A tryptophan stands at one edge of a largely helical site on the NR LBD domain-containing protein of Meloidogyne enterolobii, where hydrophobic side chains lie among charged ones.

Target sequence: MPAYGFKKNTLFLNDDKMIKWIEFTFTKSVAHFNRASLTKVEFALLIAIILSKSDAKDLTPEGKELLLNESIKYTKILLRYSQQRLGLIEGAQRLDECFRLINRSIEMNIL

Starting design, a three-helix minibinder of 76 residues: MSKKEKKEKKELLKPIVAKILRKKIRKYANDLDEEEIEKVTNILIKVFEILRDIDENGDFSDEAVKEIEDLLDQLQ

This is the structural model for those sequences.
Amino acid sequence: MPAYGFKKNTLFLNDDKMIKWIEFTFTKSVAHFNRASLTKVEFALLIAIILSKSDAKDLTPEGKELLLNESIKYTKILLRYSQQRLGLIEGAQRLDECFRLINRSIEMNIL
Amino acid sequence: MSKKEKKEKKELLKPIVAKILRKKIRKYANDLDEEEIEKVTNILIKVFEILRDIDENGDFSDEAVKEIEDLLDQLQ
Repeated sequence: MPAYGFKKNTLFLNDDKMIKWIEFTFTKSVAHFNRASLTKVEFALLIAIILSKSDAKDLTPEGKELLLNESIKYTKILLRYSQQRLGLIEGAQRLDECFRLINRSIEMNIL
Repeated sequence: MSKKEKKEKKELLKPIVAKILRKKIRKYANDLDEEEIEKVTNILIKVFEILRDIDENGDFSDEAVKEIEDLLDQLQ
């Protein structure tokens, strides 16, 4: 498979156009994701958080509030998952690493 | 929040998430047809629903992890 794949115990993104497009659209940098060695669950949570931070212009204020609350929920879930997997301190450090990926994706204007 | 209120919130969120997701996929995936776009959208919505249920229950079970992994593997 092409160099876009992840490690075996993490998300493996194949050369399928659909998967490559999702990776490009939501992260724009496979190298940053590969360095993070994301699990499939972490990848799903990062996508959910990035999507929940979308600034869609046709959303009502109620819709925007619902998405903000979802972003908070997914962030708490990511912290729980990371701490469950790695322990309290290392899990919190992992959350920080994951948020650096999220912020880079938003700054690259994936929307 | 009651179980009924949480279910109603999920039903409100699902079409919003689907709309945003389809819009992004269409904008950036010129080589996917509408059937492929819908498949990806539906798989991701299912993953997000599992994630929302985990938050409501508090713990990540091995079953939830496997279900998410199986869904994401369908994108390969």

All structures and binding outcomes here were computed, not measured. Residues belong to the binder unless marked as the target's.

Step 1 changed phenylalanine 48 to tyrosine, valine 65 to isoleucine and glutamate 69 to aspartate, and predicted binding was much weaker. In helix 2, Phe48 had rested against target Ile47, Ala48 and Leu51. Tyr48 kept only the alanine, touching target Tyr74 and hydrogen bonding to target Glu70 instead. The other substitutions kept their partners, suggesting that the hydroxyl suited this nonpolar patch poorly. The starting design remained the running best.

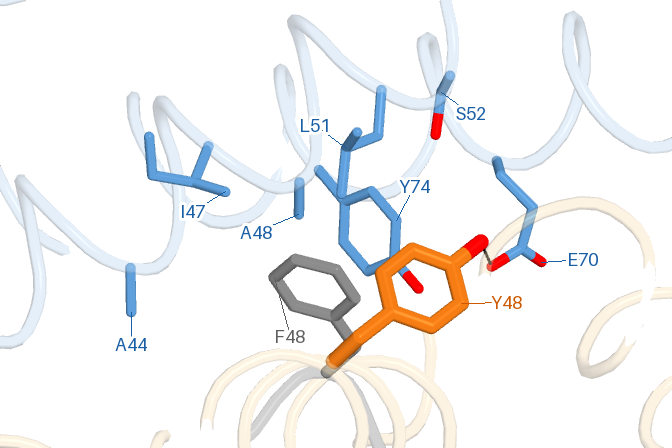
Phenylalanine 48 to tyrosine near target Ile47, Ala48, Leu51, Glu70 and Tyr74, with the old side chain gray, the new one orange and target residues blue. Each close-up shows one of several predicted models, with close polar atoms joined by dashes; some don't hold up in repeat predictions, and the text doesn't count them.

In step 2, isoleucine 25 to leucine, valine 40 to isoleucine and phenylalanine 60 to valine were together predicted to improve binding. Leu25 reached target Trp21 from a previously unengaged position, and Ile40 met the same ring in place of target Met18 and Ile22. In the second loop, Val60 gave up target Val41 and Ile77 but kept target Tyr81 and a backbone hydrogen bond to target Gln84. Covering the tryptophan may have helped, though no substitution was isolated. All three were carried forward.

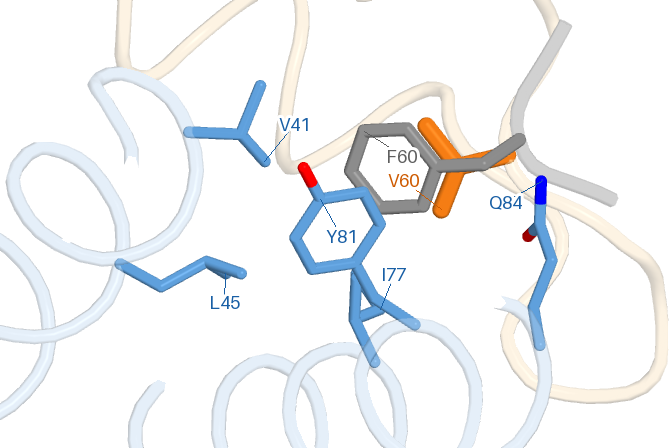
Phenylalanine 60 to valine, with target Val41, Ile77, Tyr81 and Gln84.

Step 3 tried lysine 19 to tyrosine, aspartate 31 to glutamine and asparagine 57 to serine; predicted affinity was lower. Tyr19 in helix 1 replaced a salt bridge to target Asp58 with a hydrogen bond and packing. In the loops, Gln31 lost a salt bridge to target Lys20, and Ser57 a faint contact with target Arg80. Removing charge pairs plausibly contributed, and the set was dropped.

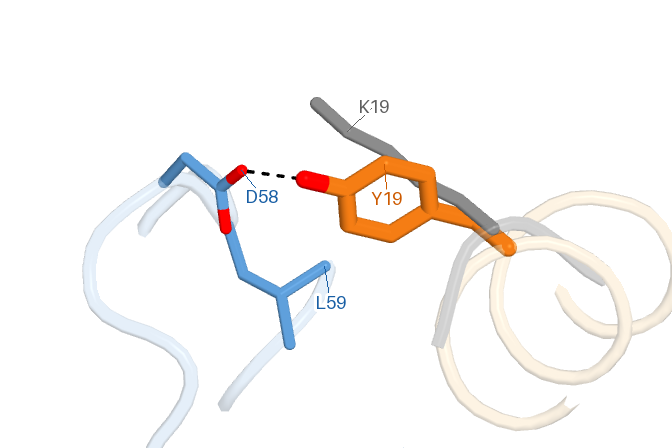
Lysine 19 to tyrosine beside target Asp58 and Leu59.

Glutamate 36 to lysine, isoleucine 40 to valine and leucine 44 to alanine, all in helix 2, made up step 4 and were computed to be unfavorable. Lys36 lost the salt bridge to target Lys17, and Val40 traded target Trp21 for target Met18. Ala44 was apparently too short to reach target Phe26 as leucine had. The step 2 design stayed.

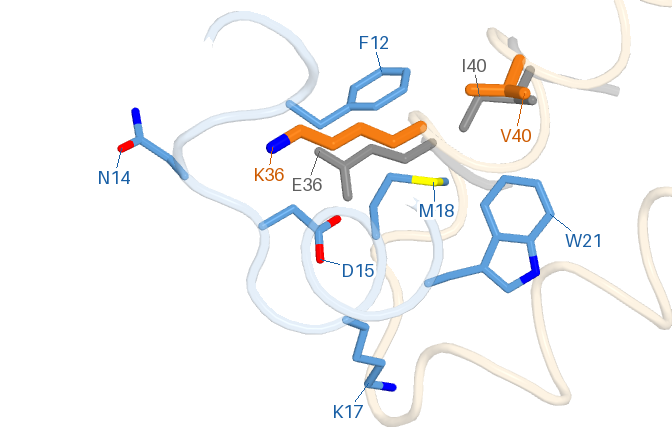
Glutamate 36 to lysine and isoleucine 40 to valine, near target Lys17, Met18 and Trp21.

Step 5 combined aspartate 59 to histidine, valine 65 to phenylalanine and leucine 72 to tryptophan, and was predicted to be very harmful. Asp59 had paired with target Arg80, while in helix 3 Val65 had touched target Val41, and Leu72 target Lys40 and Phe43. The discarded variant could not be placed reliably, so crowding by the larger rings was only a guess.

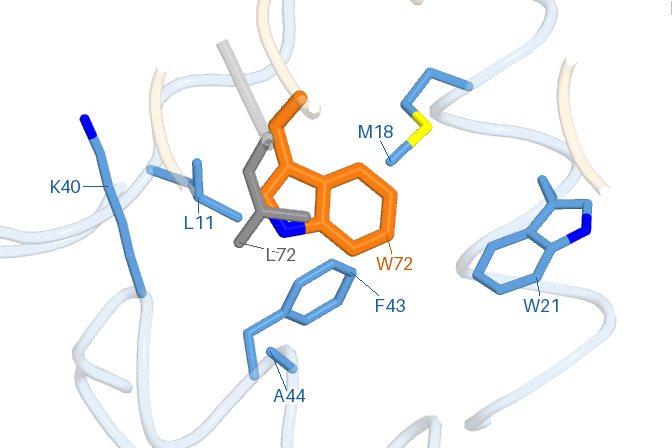
Leucine 72 to tryptophan, with target Lys40, Phe43 and Ala44.

With lysine 24 to arginine, leucine 44 to alanine and valine 60 to phenylalanine in step 6, predicted affinity was far lower. Arg24 moved from target Leu51 to target Leu111, and Ala44 again lost target Phe26. Phe60 regained target Val41 and Ile77 but lacked the backbone hydrogen bond to target Gln84, while nearby Ile54 lost its own to target Lys73. The extra hydrophobic contact seemed not to repay these losses, and nothing was kept.

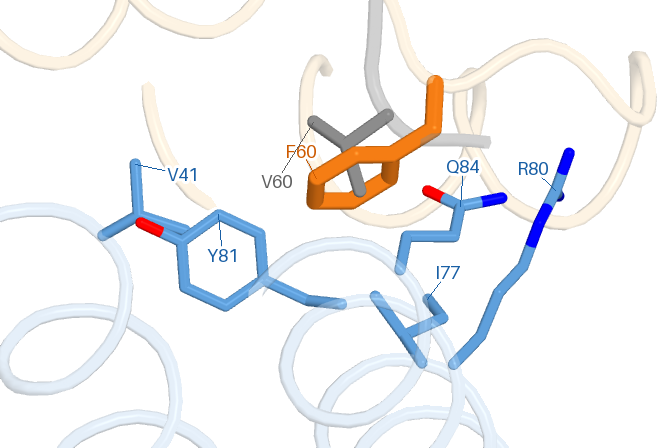
Valine 60 to phenylalanine among target Val41, Ile77, Tyr81 and Gln84.

Step 7, lysine 9 to isoleucine, leucine 51 to phenylalanine and valine 65 to isoleucine, was predicted to impair binding greatly. Ile9 lost target Leu66, and Ile65 added target Tyr81. Phe51 still met target Ala44, Leu45 and Tyr74, but the binder shifted and salt bridges to target Lys17 and Lys73 broke. The ring may have been too bulky for the leucine's place. The running best was unchanged.

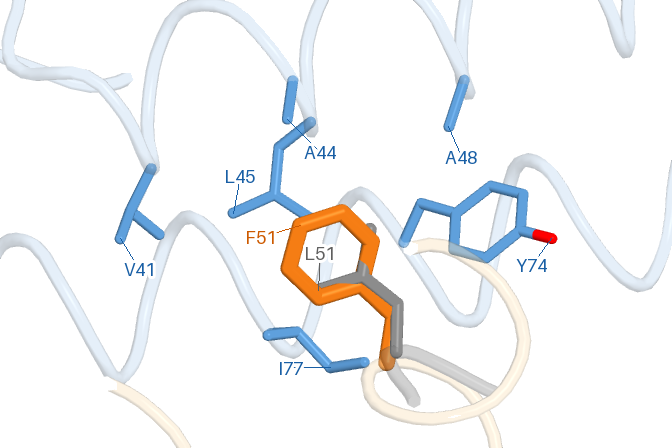
Leucine 51 to phenylalanine among target Ala44, Leu45 and Tyr74.

Step 8 introduced isoleucine 16 to valine, leucine 72 to serine and leucine 75 to phenylalanine, and predicted binding was far weaker. Ile16 had covered target Leu67, Leu72 target Lys40 and Phe43, and Leu75 target Met18 and Trp21. Valine and serine offered less nonpolar surface, but no dependable complex emerged to show a cause. None was retained.

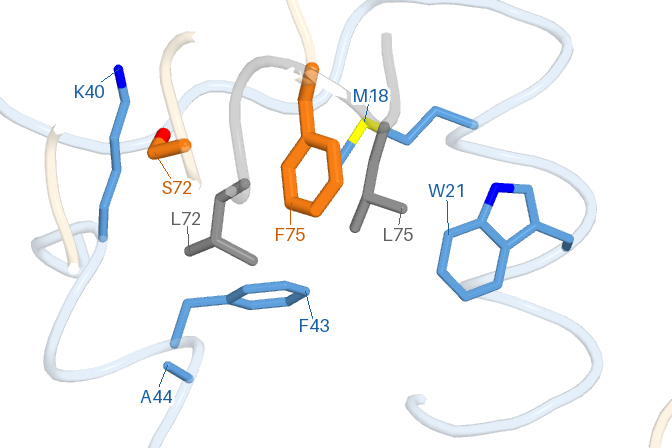
Leucine 75 to phenylalanine and leucine 72 to serine, overlaid on the earlier pose near target Met18, Trp21, Lys40 and Phe43.

In step 9, lysine 9 to methionine, leucine 25 to tyrosine and leucine 75 to tyrosine were predicted to be harmful. Met9 added target Glu70, Tyr25 lost target Trp21, and Tyr75 exchanged target Met18 for target Lys20. The binder moved, possibly to accommodate the rings. Helix 1 gained some contacts, but Leu13 left target Leu66 and Glu70, and Lys19 lost its salt bridge. The step 2 design still stood.

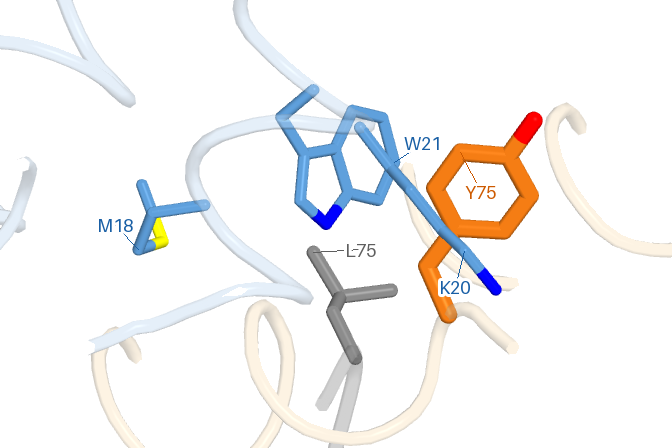
Leucine 75 to tyrosine beside target Met18, Lys20 and Trp21.

Step 10 changed lysine 23 to arginine, asparagine 30 to tyrosine and glutamate 36 to glutamine, and predicted affinity was higher. Neither Lys23 nor Asn30 had held a steady contact; now Arg23 formed a salt bridge with target Asp58, and Tyr30 in the first loop lay against target Trp21. Gln36 gave up the salt bridge to target Lys17 and settled on target Met18. The new charge pair and aromatic packing plausibly helped, though their shares were unknown. This became the running best.

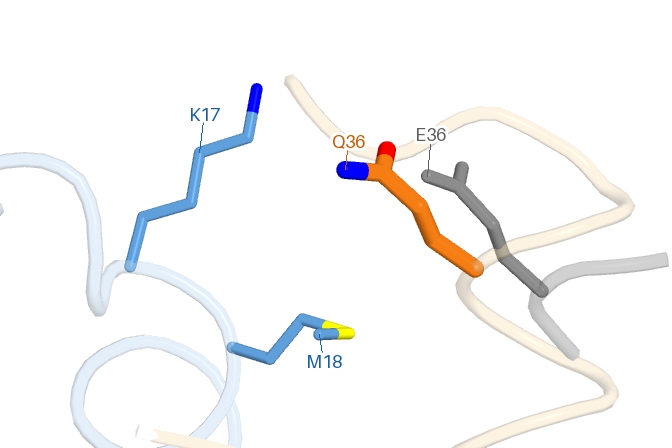
Glutamate 36 to glutamine, with target Lys17 and Met18.

Arginine 23 to isoleucine, lysine 24 to threonine and valine 60 to isoleucine, in step 11, were computed to be strongly unfavorable. Ile23 could not pair with target Asp58, and the short Thr24 left target Phe26, only grazing target Leu51. Ile60 kept the valine's contacts, which pointed to helix 1 as the likelier cause. The set was discarded.

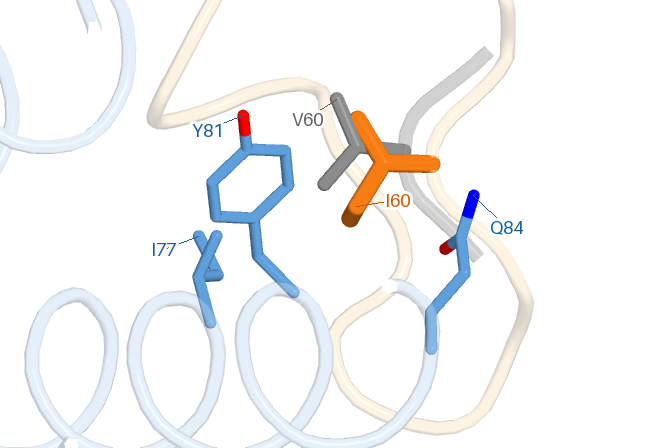
Valine 60 to isoleucine near target Ile77, Tyr81 and Gln84.

Step 12 tried tyrosine 30 to proline, aspartate 31 to glutamine and isoleucine 45 to valine; predicted binding was weaker. Both loop positions lost target Trp21, as did neighboring Ala29, while position 45 had no steady contact before or after. Proline removed an aromatic ring and may also have reshaped the loop by restricting its backbone. The step 10 design stayed.

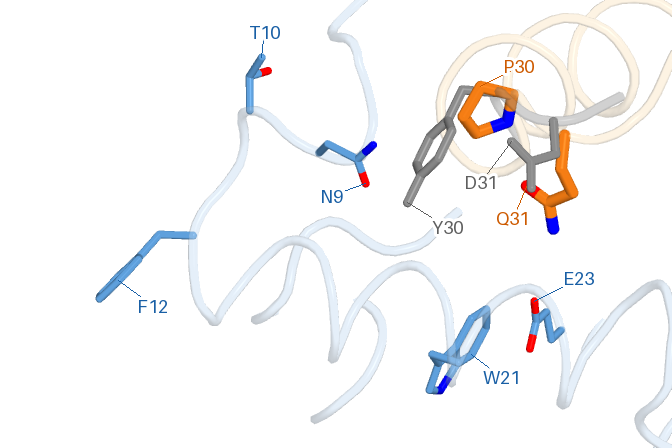
Aspartate 31 to glutamine and tyrosine 30 to proline, near target Phe12, Trp21 and Glu23.

Step 13 brought alanine 29 to tyrosine, glutamine 36 to tyrosine and arginine 52 to aspartate, and was predicted to impair binding severely. Tyr29 stayed on target Trp21, and Tyr36 added target Lys17 and a hydrogen bond to target Asp15. Arg52 had formed a salt bridge with target Glu70, whereas Asp52 put a like charge beside it, although it paired with target Lys73. Repulsion could have contributed to the accompanying shift in pose. Nothing was carried forward.

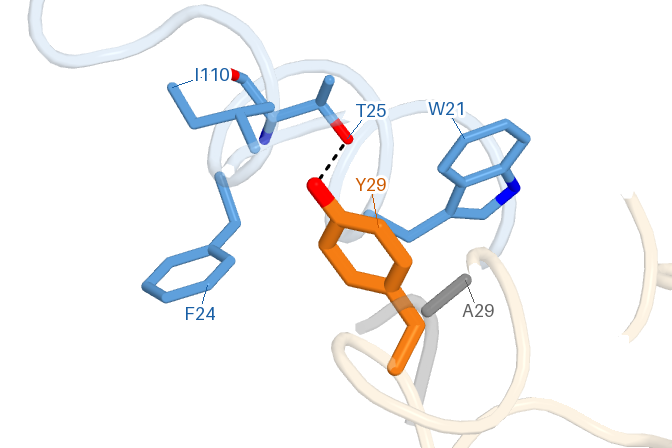
Alanine 29 to tyrosine beside target Trp21, Phe24 and Thr25.

After isoleucine 20 to threonine, tyrosine 28 to tryptophan and isoleucine 54 to glutamine in step 14, predicted affinity was much lower. Thr20 only brushed target Leu51 and Ser54, where isoleucine had packed, and Trp28 kept target Thr25 but lost target Lys28. Gln54 loosened from target Ile77 and lost the backbone hydrogen bond to target Lys73. Polar side chains probably suited these hydrophobic partners poorly. The running best held.

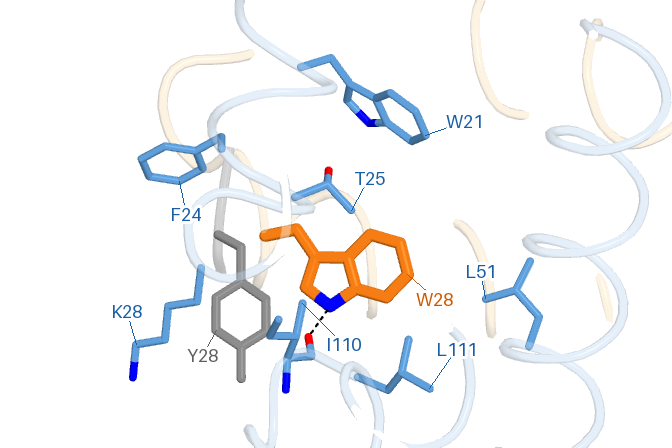
Tyrosine 28 to tryptophan, with target Trp21, Phe24, Thr25 and Lys28.

Step 15 joined tyrosine 28 to tryptophan with glutamate 56 to lysine and glutamate 69 to tryptophan, and was computed to be highly unfavorable. Glu56 had lain against target Lys73 and Lys76, and Glu69 against target Lys40. Removing acids near these lysines may have been costly, but the modelled complex was too uncertain to tell. The variant was set aside.

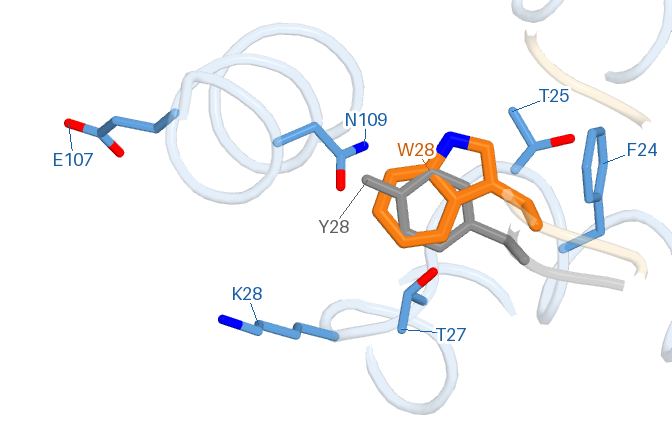
Tyrosine 28 to tryptophan near target Phe24, Thr25, Lys28 and Asn109.

In step 16, leucine 13 to valine, leucine 51 to lysine and leucine 75 to phenylalanine were predicted to be very harmful. Leu13 had touched target Leu66 and Glu70, and Leu75 target Met18 and Ile19. Leu51 had nestled among target Ala44, Leu45 and Tyr74, where burying a charge would likely be expensive. No trustworthy arrangement was available to check this, and the set was dropped.

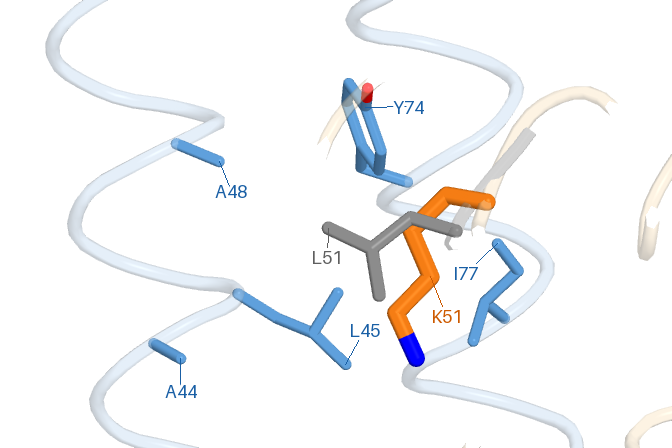
Leucine 51 to lysine among target Ala44, Leu45, Ala48, Tyr74 and Ile77.

The overall best was the step 10 design, with predicted binding far stronger than at the start. It carried Arg23, Leu25, Tyr30, Gln36, Ile40 and Val60.

Final sequence: MSKKEKKEKKELLKPIVAKILRRKLRKYAYDLDEEQIEKITNILIKVFEILRDIDENGDVSDEAVKEIEDLLDQLQ

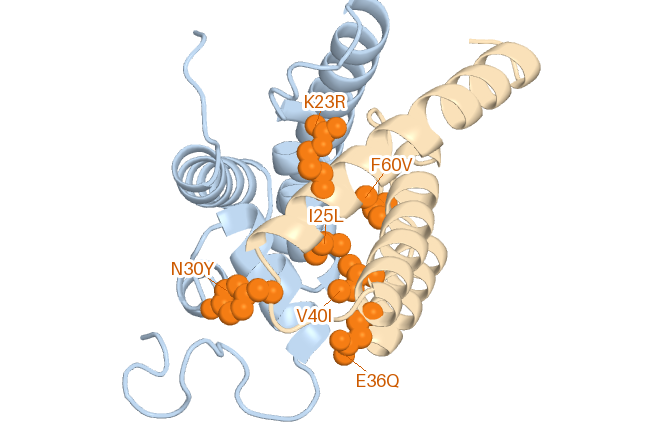
The final complex, with the target pale blue, the binder pale orange and side chains differing from the start as orange spheres.

The predictions favored a hydrophobic center: Ile20 and Leu21 on target Leu51, Phe48 on target Ile47 and Ala48, Leu51 against target Ala44, Leu45 and Tyr74, and Ile40 and Leu44 on target Ile22. They also favored an aromatic Tyr30 on target Trp21, a compact Val60 by target Tyr81, and aliphatic side chains at positions 54, 65, 72 and 75. Complementary charges surrounded this center: Lys19 and Arg23 for target Asp58, Arg52 for target Glu70, and Glu56, Asp59 and Asp73 for target Lys73, Arg80 and Lys40, respectively.

Since substitutions came in groups, each preference remained an inference. On that footing, the predictions favored avoiding a hydroxyl on Phe48, a ring or charge at position 51, alanine at 44, tryptophan at 28, proline at 30, polar residues at 20 and 54, aromatics along the contact face of helix 3, and charge reversals at the salt bridges.